Side-chain recognition at a helical site on a Rhizobium chemotaxis receptor

A helical surface that mixes hydrocarbon and aromatic side chains with charged ones poses a double problem: a partner must cover the nonpolar patches without stranding the neighboring charges away from water. Here the surface belongs to an HlyB-like 4HB MCP domain-containing methyl-accepting chemotaxis receptor from Rhizobium sp. CF122, and the partner is a 75-residue minibinder. All structures and effects come from calculation, not experiment.

Target sequence: MQRAQDAINADLTKLQQRMKRYEGLISVPEEREAYGKFKEKLSSYMLLHDKLVALSLAGNKDEAADLLTSDMRMVYDEMDTQADKFRDVNVSGRCHVVRLIPDKAFADELTQLRR

Starting binder: MSVRDFLDHFTVQLELMIEQAENPGPGAPGVEEVVRRVAPDLSPRRQAEILRRFGRAADRAEADRILAEHPPEDD

Modelled complex:
């Protein structure tokens, strides 16, 4: 149990390291909102996983299967949806910038025109 | 899906998003290369989802092939 939990904690740390890095790259409010929901649900998923382990150790295999296919599945689907949202916002903004003019270059031109 | 597969699934996606933001352009590593490096044990269906979400046309075609070969099972 403890060694399996240590491996899971190490994997969670690797995910959280990327999350911290990505947070520094978030550029728009819609992206930030979807990412915030994703982050919140990660914590919920890990708590449900603790419950899943407890049910399994107690021999409650039907309850563990129910938890996995219901609550944990819903939380996973919500995380996947939010990750799609913050990815799509980022890709759409990047495609928008590429098709028109980079926002930074356009903003610099507007600054020059401002009185 | 196991908790480790779950964590790998999102770790790979964030890695790809970071890489695309920091290294835009033709020199970026391919999606399959990143998956192999970061999460070599991802299930085929999870790998296909990542290929579809982050890949170009060839990657999306590969994702469609993988999903056809590994359909979800009915209960």
């Amino acid at each position: 149990m403890q060694r399996a939990q240590d491996a899971i904690n190490a994997d969670l740390t690797k995910l959280q390291q990327r999350m911290k890095r990505y947070e520094g790259l978030i550029s728009v409010p819609e992206e930030r909102e979807a990412y915030g929901k994703f982050k919140e649900k990660l914590s919920s998923y890990m708590l449900l996983h603790d419950k899943l382990v407890a049910l399994s150790l107690a021999g409650n295999k039907d309850e563990a299967a129910d938890l996995l296919t219901s609550d944990m599945r819903m939380v996973y689907d919500e995380m996947d949806t939010q990750a799609d949202k913050f990815r799509d916002v980022n890709v759409s903004g990047r495609c928008h910038v590429v098709r028109l003019i980079p926002d930074k270059a356009f903003a610099d031109e507007l600054t020059q025109l401002r009185r | 899906m196991s908790v480790r597969d779950f964590l790998d699934h999102f770790t790979v996606q964030l890695e790809l998003m970071i890489e695309q933001a920091e290294n835009p352009g033709p020199g970026a590593p391919g999606v399959e290369e990143v998956v192999r490096r970061v999460a070599p044990d991802l299930s085929p269906r999870r790998q296909a989802e990542i290929l579809r979400r982050f890949g170009r046309a060839a990657d999306r075609a590969e994702a469609d092939r993988i999903l056809a070969e590994h359909p979800p099972e009915d209960d």

The binder lays its first helix along the site, with further contacts from its third. Each candidate is made from, and compared with, the current lead, initially the starting design.

1. F6I replaces a first-helix ring that touches target L42, Y45, Y76 and M79. Predicted binding is essentially unchanged, and the substitution is not kept. Isoleucine meets only the tyrosines, suggesting that the ring's reach to L42 and M79 is dispensable.

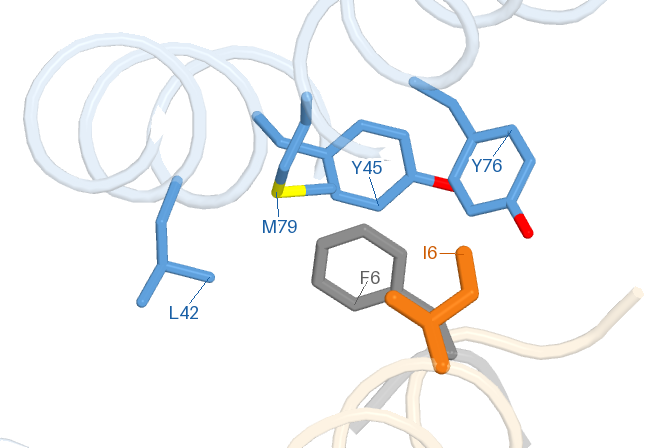
F6I beside target L42, Y45, Y76 and M79, with the old side chain gray, the new one orange and target residues blue. Only one of the repeated predictions is pictured each time, with dashes for its possible hydrogen bonds; some don't hold up in repeat predictions, and the text doesn't count them.

2. F10M/E15W alters two first-helix residues: binder F10, nestled among target F38, Y76, M79, D80 and A83, and binder E15, salt-bridged to target R18. The pair is expected to reduce affinity greatly. The pose shifts, methionine meets target F38, K41 and L42, and tryptophan lies against R18 without balancing its charge. Either change could be responsible.

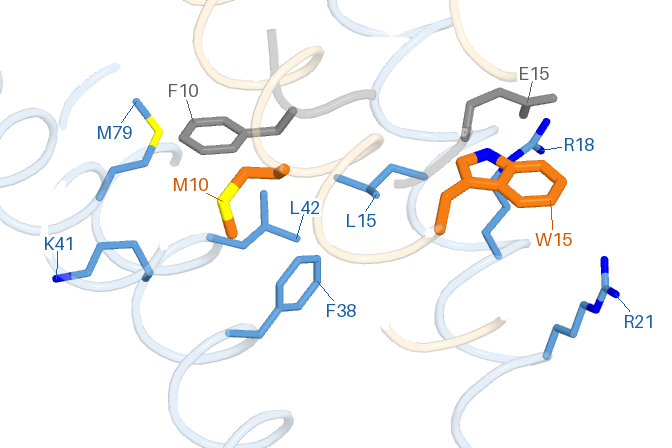
F10M/E15W with target R18, F38, K41 and L42.

3. Q13G removes a first-helix side chain that only grazes target D80 and A83. The calculation finds this tolerated, with no gain to keep. Glycine makes no lasting contact, so the glutamine probably contributes little here.

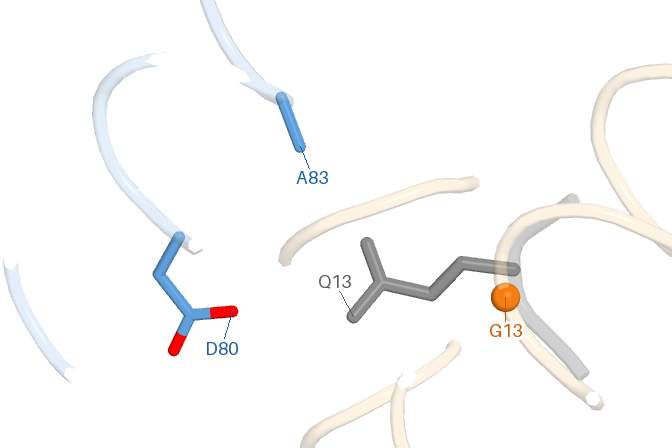
Q13G with target D80 and A83.

4. M17K puts a charge where the first helix rests on target Y22, F86, R87 and N90. Predicted binding stays about level, and methionine remains. Lysine retains the Y22, F86 and R87 contacts and hydrogen-bonds to the F86 backbone; its hydrocarbon stem plausibly stands in for methionine.

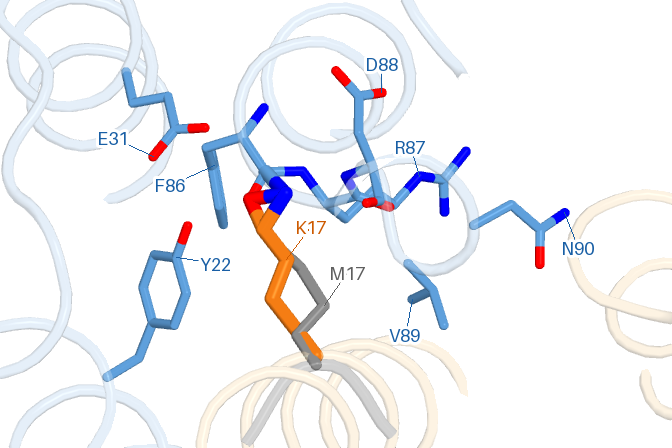
M17K with target Y22, F86, R87 and N90.

5. E49W enlarges a third-helix residue with no persistent target contact. It is predicted to be neutral and is set aside. Tryptophan reaches target L113, but binder R53 loses its salt bridge to target D80, and the effects may cancel.

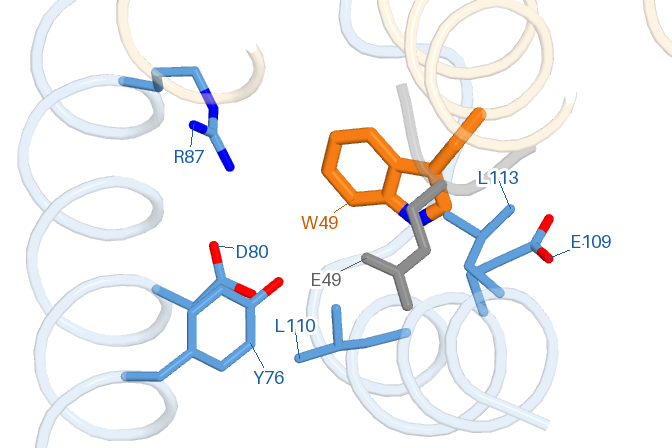
E49W with target D80 and L113.

6. T11E/R46E introduces acids at binder T11, which lies against target L15 and R18, and at third-helix R46, which brushes target Y76. The combination is predicted to be severely damaging. No reliable bound arrangement emerges, so contacts cannot explain the result or apportion it.

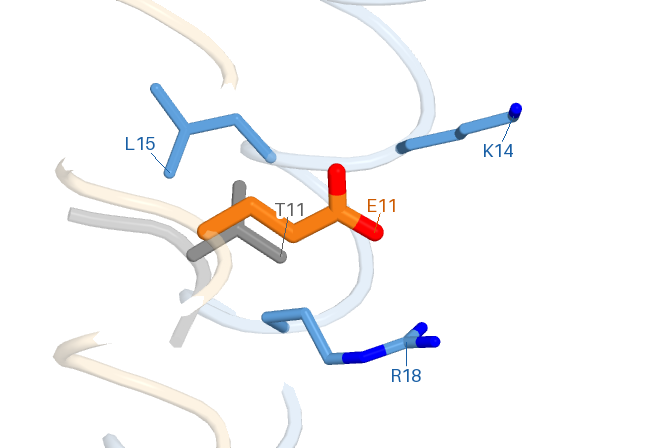
T11E with target K14, L15 and R18.

7. R46Q/F54I changes binder R46, at the fringe of target Y76, and third-helix F54, which leans on target R87. The calculation strongly disfavors it. In a shifted pose, glutamine bonds to the target L113 backbone and isoleucine meets target V97 and L100. Binder R53 loses its salt bridges to target D80 and D84, so a displaced third helix may be the cost.

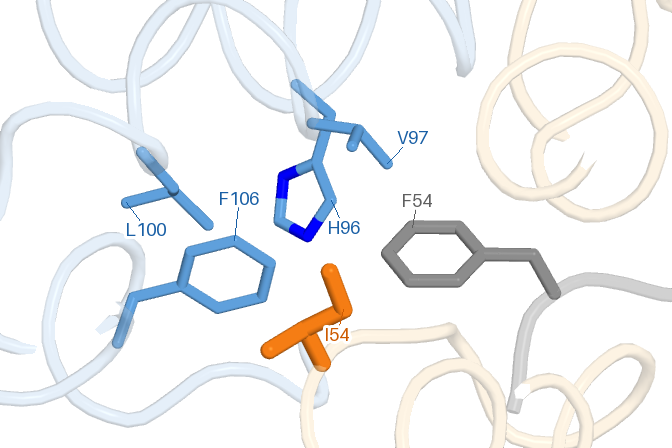
F54I with target V97 and L100, the earlier binder superimposed on the new pose.

8. F10V shrinks the ring seated among target F38, Y76, M79, D80 and A83. Predicted binding is reduced. The binder shifts, valine touches target L15, F38 and L100, and binder M1, F6 and H9 all leave target Y76. A small branched group apparently cannot hold the helix in place as the ring does.

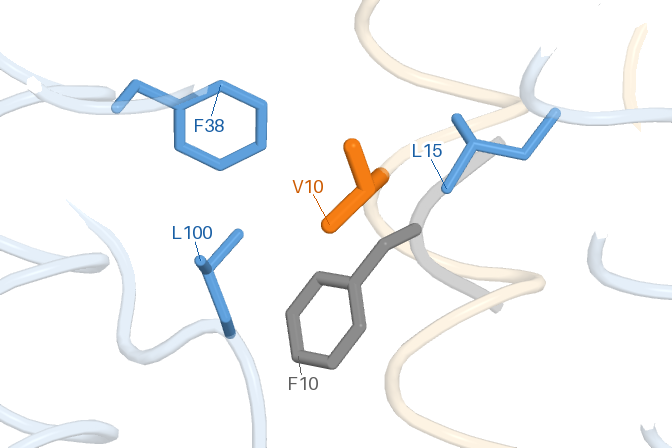
F10V with target L15, F38 and L100, the earlier binder overlaid on the new pose.

9. F10L/R53D replaces the same ring and reverses the charge of third-helix R53, which pairs with target D80 and D84 near R87. This is expected to hurt. The pose moves, leucine takes up the same contacts as valine, and aspartate only skims target H96 and V98. Loss of the ring may suffice, although the broken ion pairs could contribute.

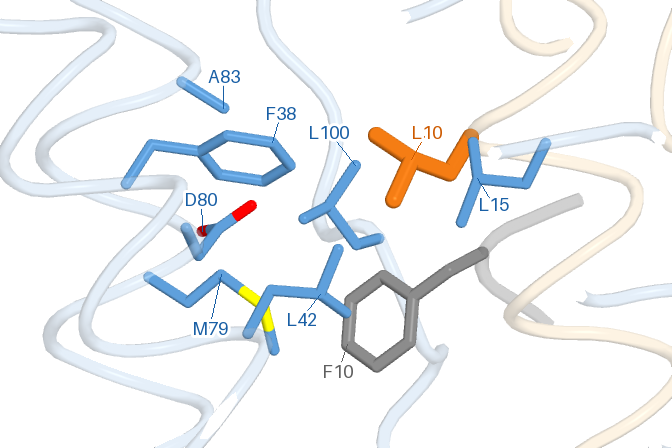
F10L with target L15, F38, M79 and L100.

10. Q13E/R53M charges the glutamine near target D80 and A83 and neutralizes the arginine paired with target D80 and D84. The calculation disfavors the pair. Glutamate gains a salt bridge to target R87 but sits close to both aspartates, while methionine moves to target V97. Crowded, uncompensated negative charge is a plausible cause.

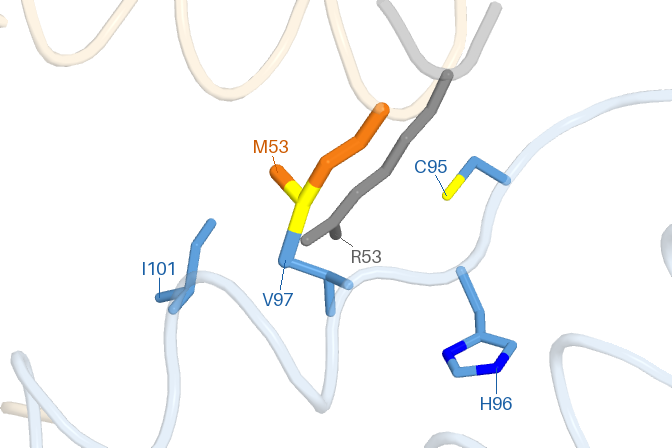
R53M with target H96 and V97, the earlier binder superimposed on the new pose.

11. E49Y places another aromatic at the third-helix position lacking a steady partner. Predicted binding is about the same, and the current lead stands. Tyrosine hydrogen-bonds to target D80 and touches L110; as with tryptophan, added contact here seems to buy little.

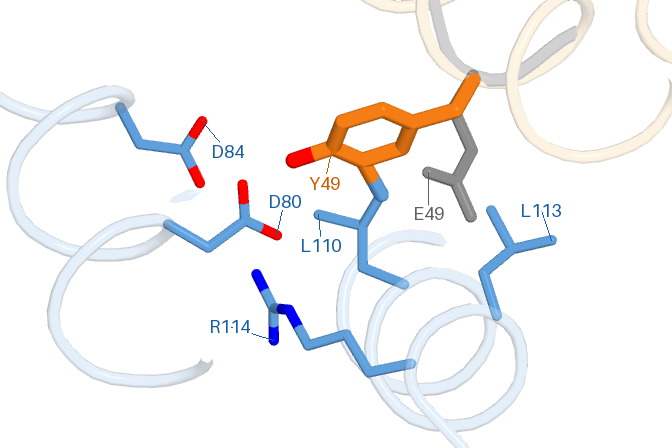
E49Y with target D80 and L110, the earlier binder overlaid on the new pose.

12. F10H puts a smaller, polar ring into the hollow lined by target F38, Y76, M79, D80 and A83. It is predicted to be tolerated, but is not adopted. Histidine contacts target L15, F38 and M79. Since every nonaromatic replacement accompanies a shifted pose, a flat ring may matter more than hydrophobicity alone.

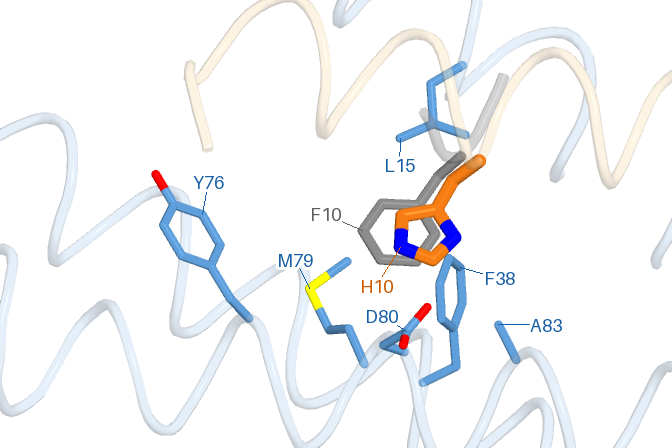
F10H with target L15, F38, Y76 and M79.

13. V3I/L7N alters the start of the first helix, where binder V3 touches target I8 and H49, and binder L7 touches target D11 and L12. Affinity is expected to fall. Isoleucine adds contact with target Y45, while asparagine stays against L12 and hydrogen-bonds to Y45. Partly burying an amide may cost more than that bond repays, though neither substitution is tested alone.

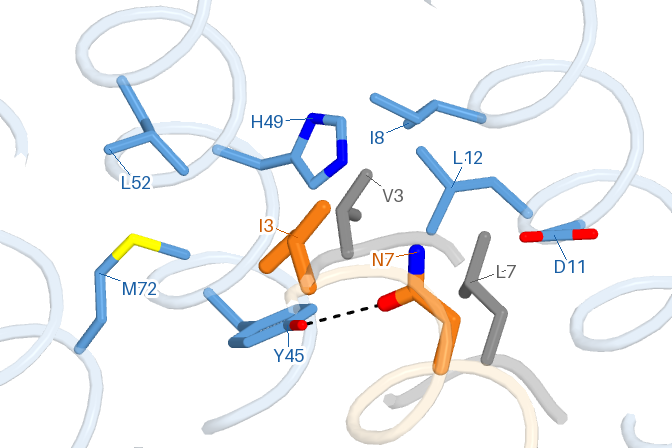
V3I/L7N with target I8, L12, Y45 and H49.

14. E15D shortens the binder's salt-bridge partner for target R18 by one methylene. Predicted binding is sharply reduced. Aspartate still pairs with R18, but the pose shifts. Shorter reach or weaker helix propensity might be responsible; the contacts alone do not explain so large an effect.

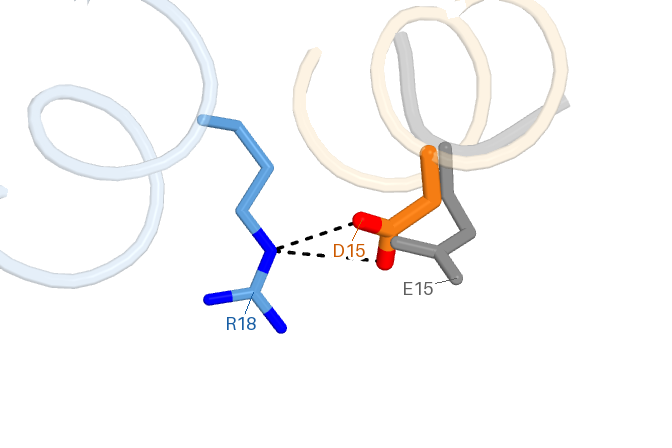
E15D with target R18.

15. F6N/T11D makes two first-helix positions more polar: binder F6, against target L42, Y45, Y76 and M79, and binder T11, against target L15 and R18. Predicted binding is improved, and this candidate becomes the current lead. Asparagine hydrogen-bonds to Y45 and still touches Y76; aspartate keeps threonine's contacts and adds a salt bridge to R18. Both look complementary, but their shares cannot be separated. The contrast with T11E/R46E could reflect either acid length or the accompanying substitution.

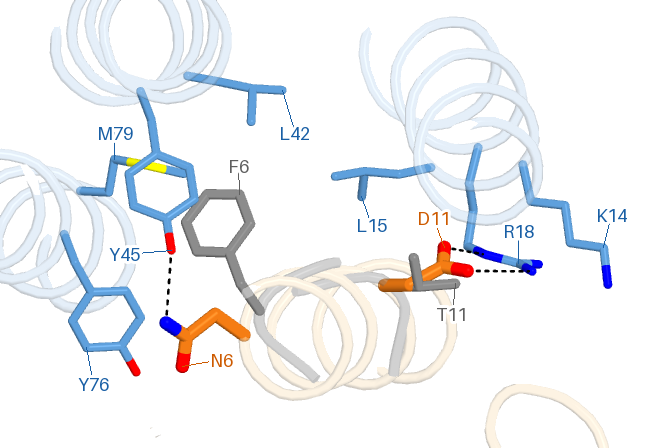
F6N/T11D with target L15, R18, Y45 and Y76.

16. V3E/N6M replaces binder V3, now against target I8, Y45 and H49, and binder N6, which bonds to Y45 and touches Y76. The pair is predicted to be damaging and is dropped. Glutamate hydrogen-bonds to Y45 and H49 and reaches target L52 and M72; methionine lies against target R73 and Y76. Placing a charge among nonpolar groups, or losing the asparagine's bond, may outweigh the added contact.

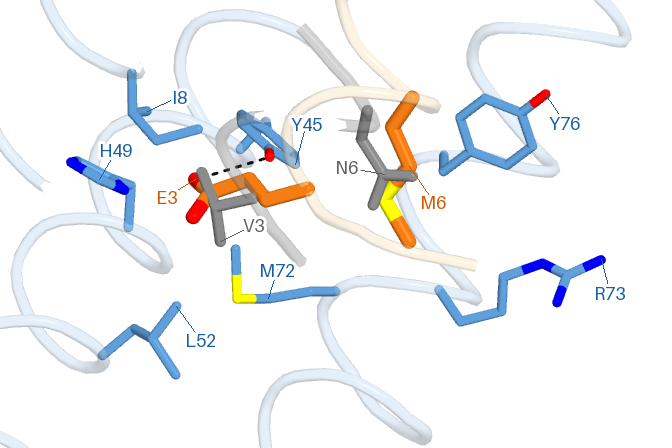
V3E/N6M with target Y45, H49, M72, R73 and Y76.

17. M17E installs an acid where methionine lies against target Y22, F86 and R87. Predicted binding is effectively unchanged, so the current lead is retained. Glutamate preserves these contacts and hydrogen-bonds to target N90. With lysine also tolerated, a flexible stem seems more important than charge.

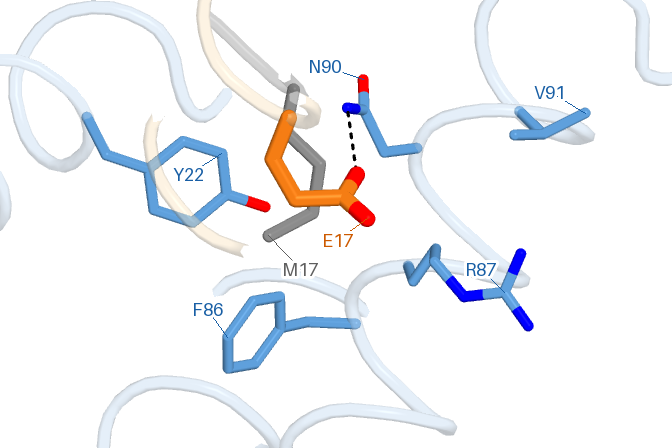
M17E with target Y22, F86, R87 and N90.

18. F54Y adds a hydroxyl to the third-helix ring resting on target R87. It is expected to enhance affinity and is carried forward as the current lead. Tyrosine keeps that contact, while binder Q13 settles against target A83 and R87 and bonds to the A83 backbone. The more polar ring may suit this charged edge, although no direct bond from its hydroxyl accounts for the gain.

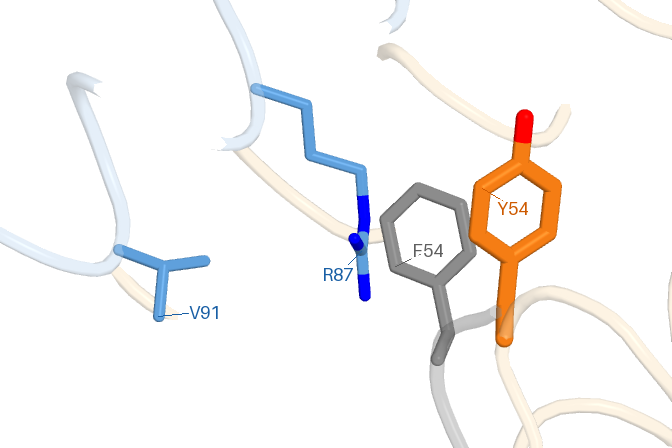
F54Y with target R87 and V91.

19. M17F/R53Y puts rings at binder M17, against target Y22, F86, R87 and N90, and binder R53, salt-bridged to target D80. The pair is expected to hurt badly. Phenylalanine keeps methionine's partners, tyrosine touches R87 and bonds to target D88, and binder Q13 loses its contacts with A83 and R87. The missing ion pair or the added bulk could be the cause.

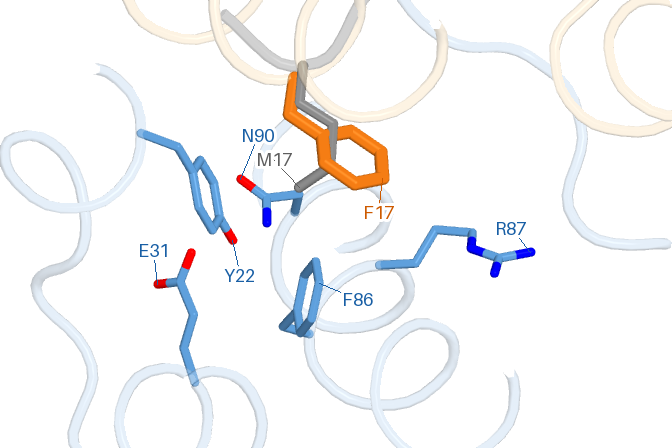
M17F with target Y22, F86, R87 and N90.

The best design overall is candidate 18, carrying F6N/T11D/F54Y. Its predicted binding is far better than that of the starting design, and its interface is modelled with confidence.

Final binder: MSVRDNLDHFDVQLELMIEQAENPGPGAPGVEEVVRRVAPDLSPRRQAEILRRYGRAADRAEADRILAEHPPEDD

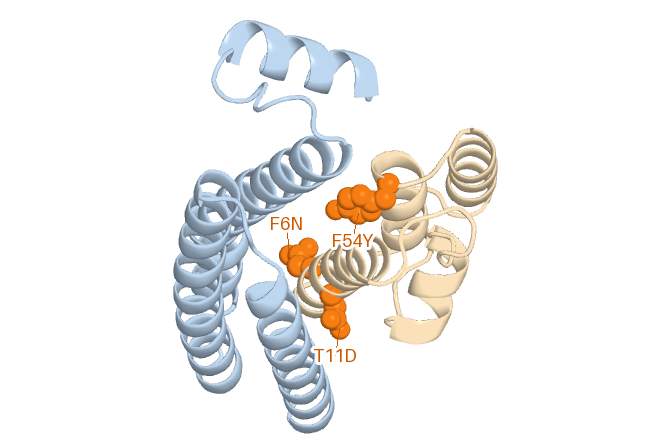
The final complex, with the target pale blue, the binder pale orange and the side chains that differ from the start shown as orange spheres.

The predictions favor a first helix with an aromatic ring at position 10, against target F38 and M79. Nonpolar binder V3 and L7 are best retained, and binder L14 and I18, though never varied, cover the region around target Y22. Target K14, R18 and R21 are met by acids: glutamate at binder position 15 and aspartate at 11, the latter favored together with asparagine at 6 facing target Y45. Binder position 17 accepts flexible side chains of either charge, while 13 and 49 appear permissive. On the third helix, the calculation favors tyrosine at 54 against target R87 and arginine at 53 near target D80, although that arginine is only ever replaced alongside another residue. The changes it argues against are an aliphatic residue at 10, a shortened acid at 15 and, less certainly, polar groups at 3 or 7 and loss of the positive charge at 53.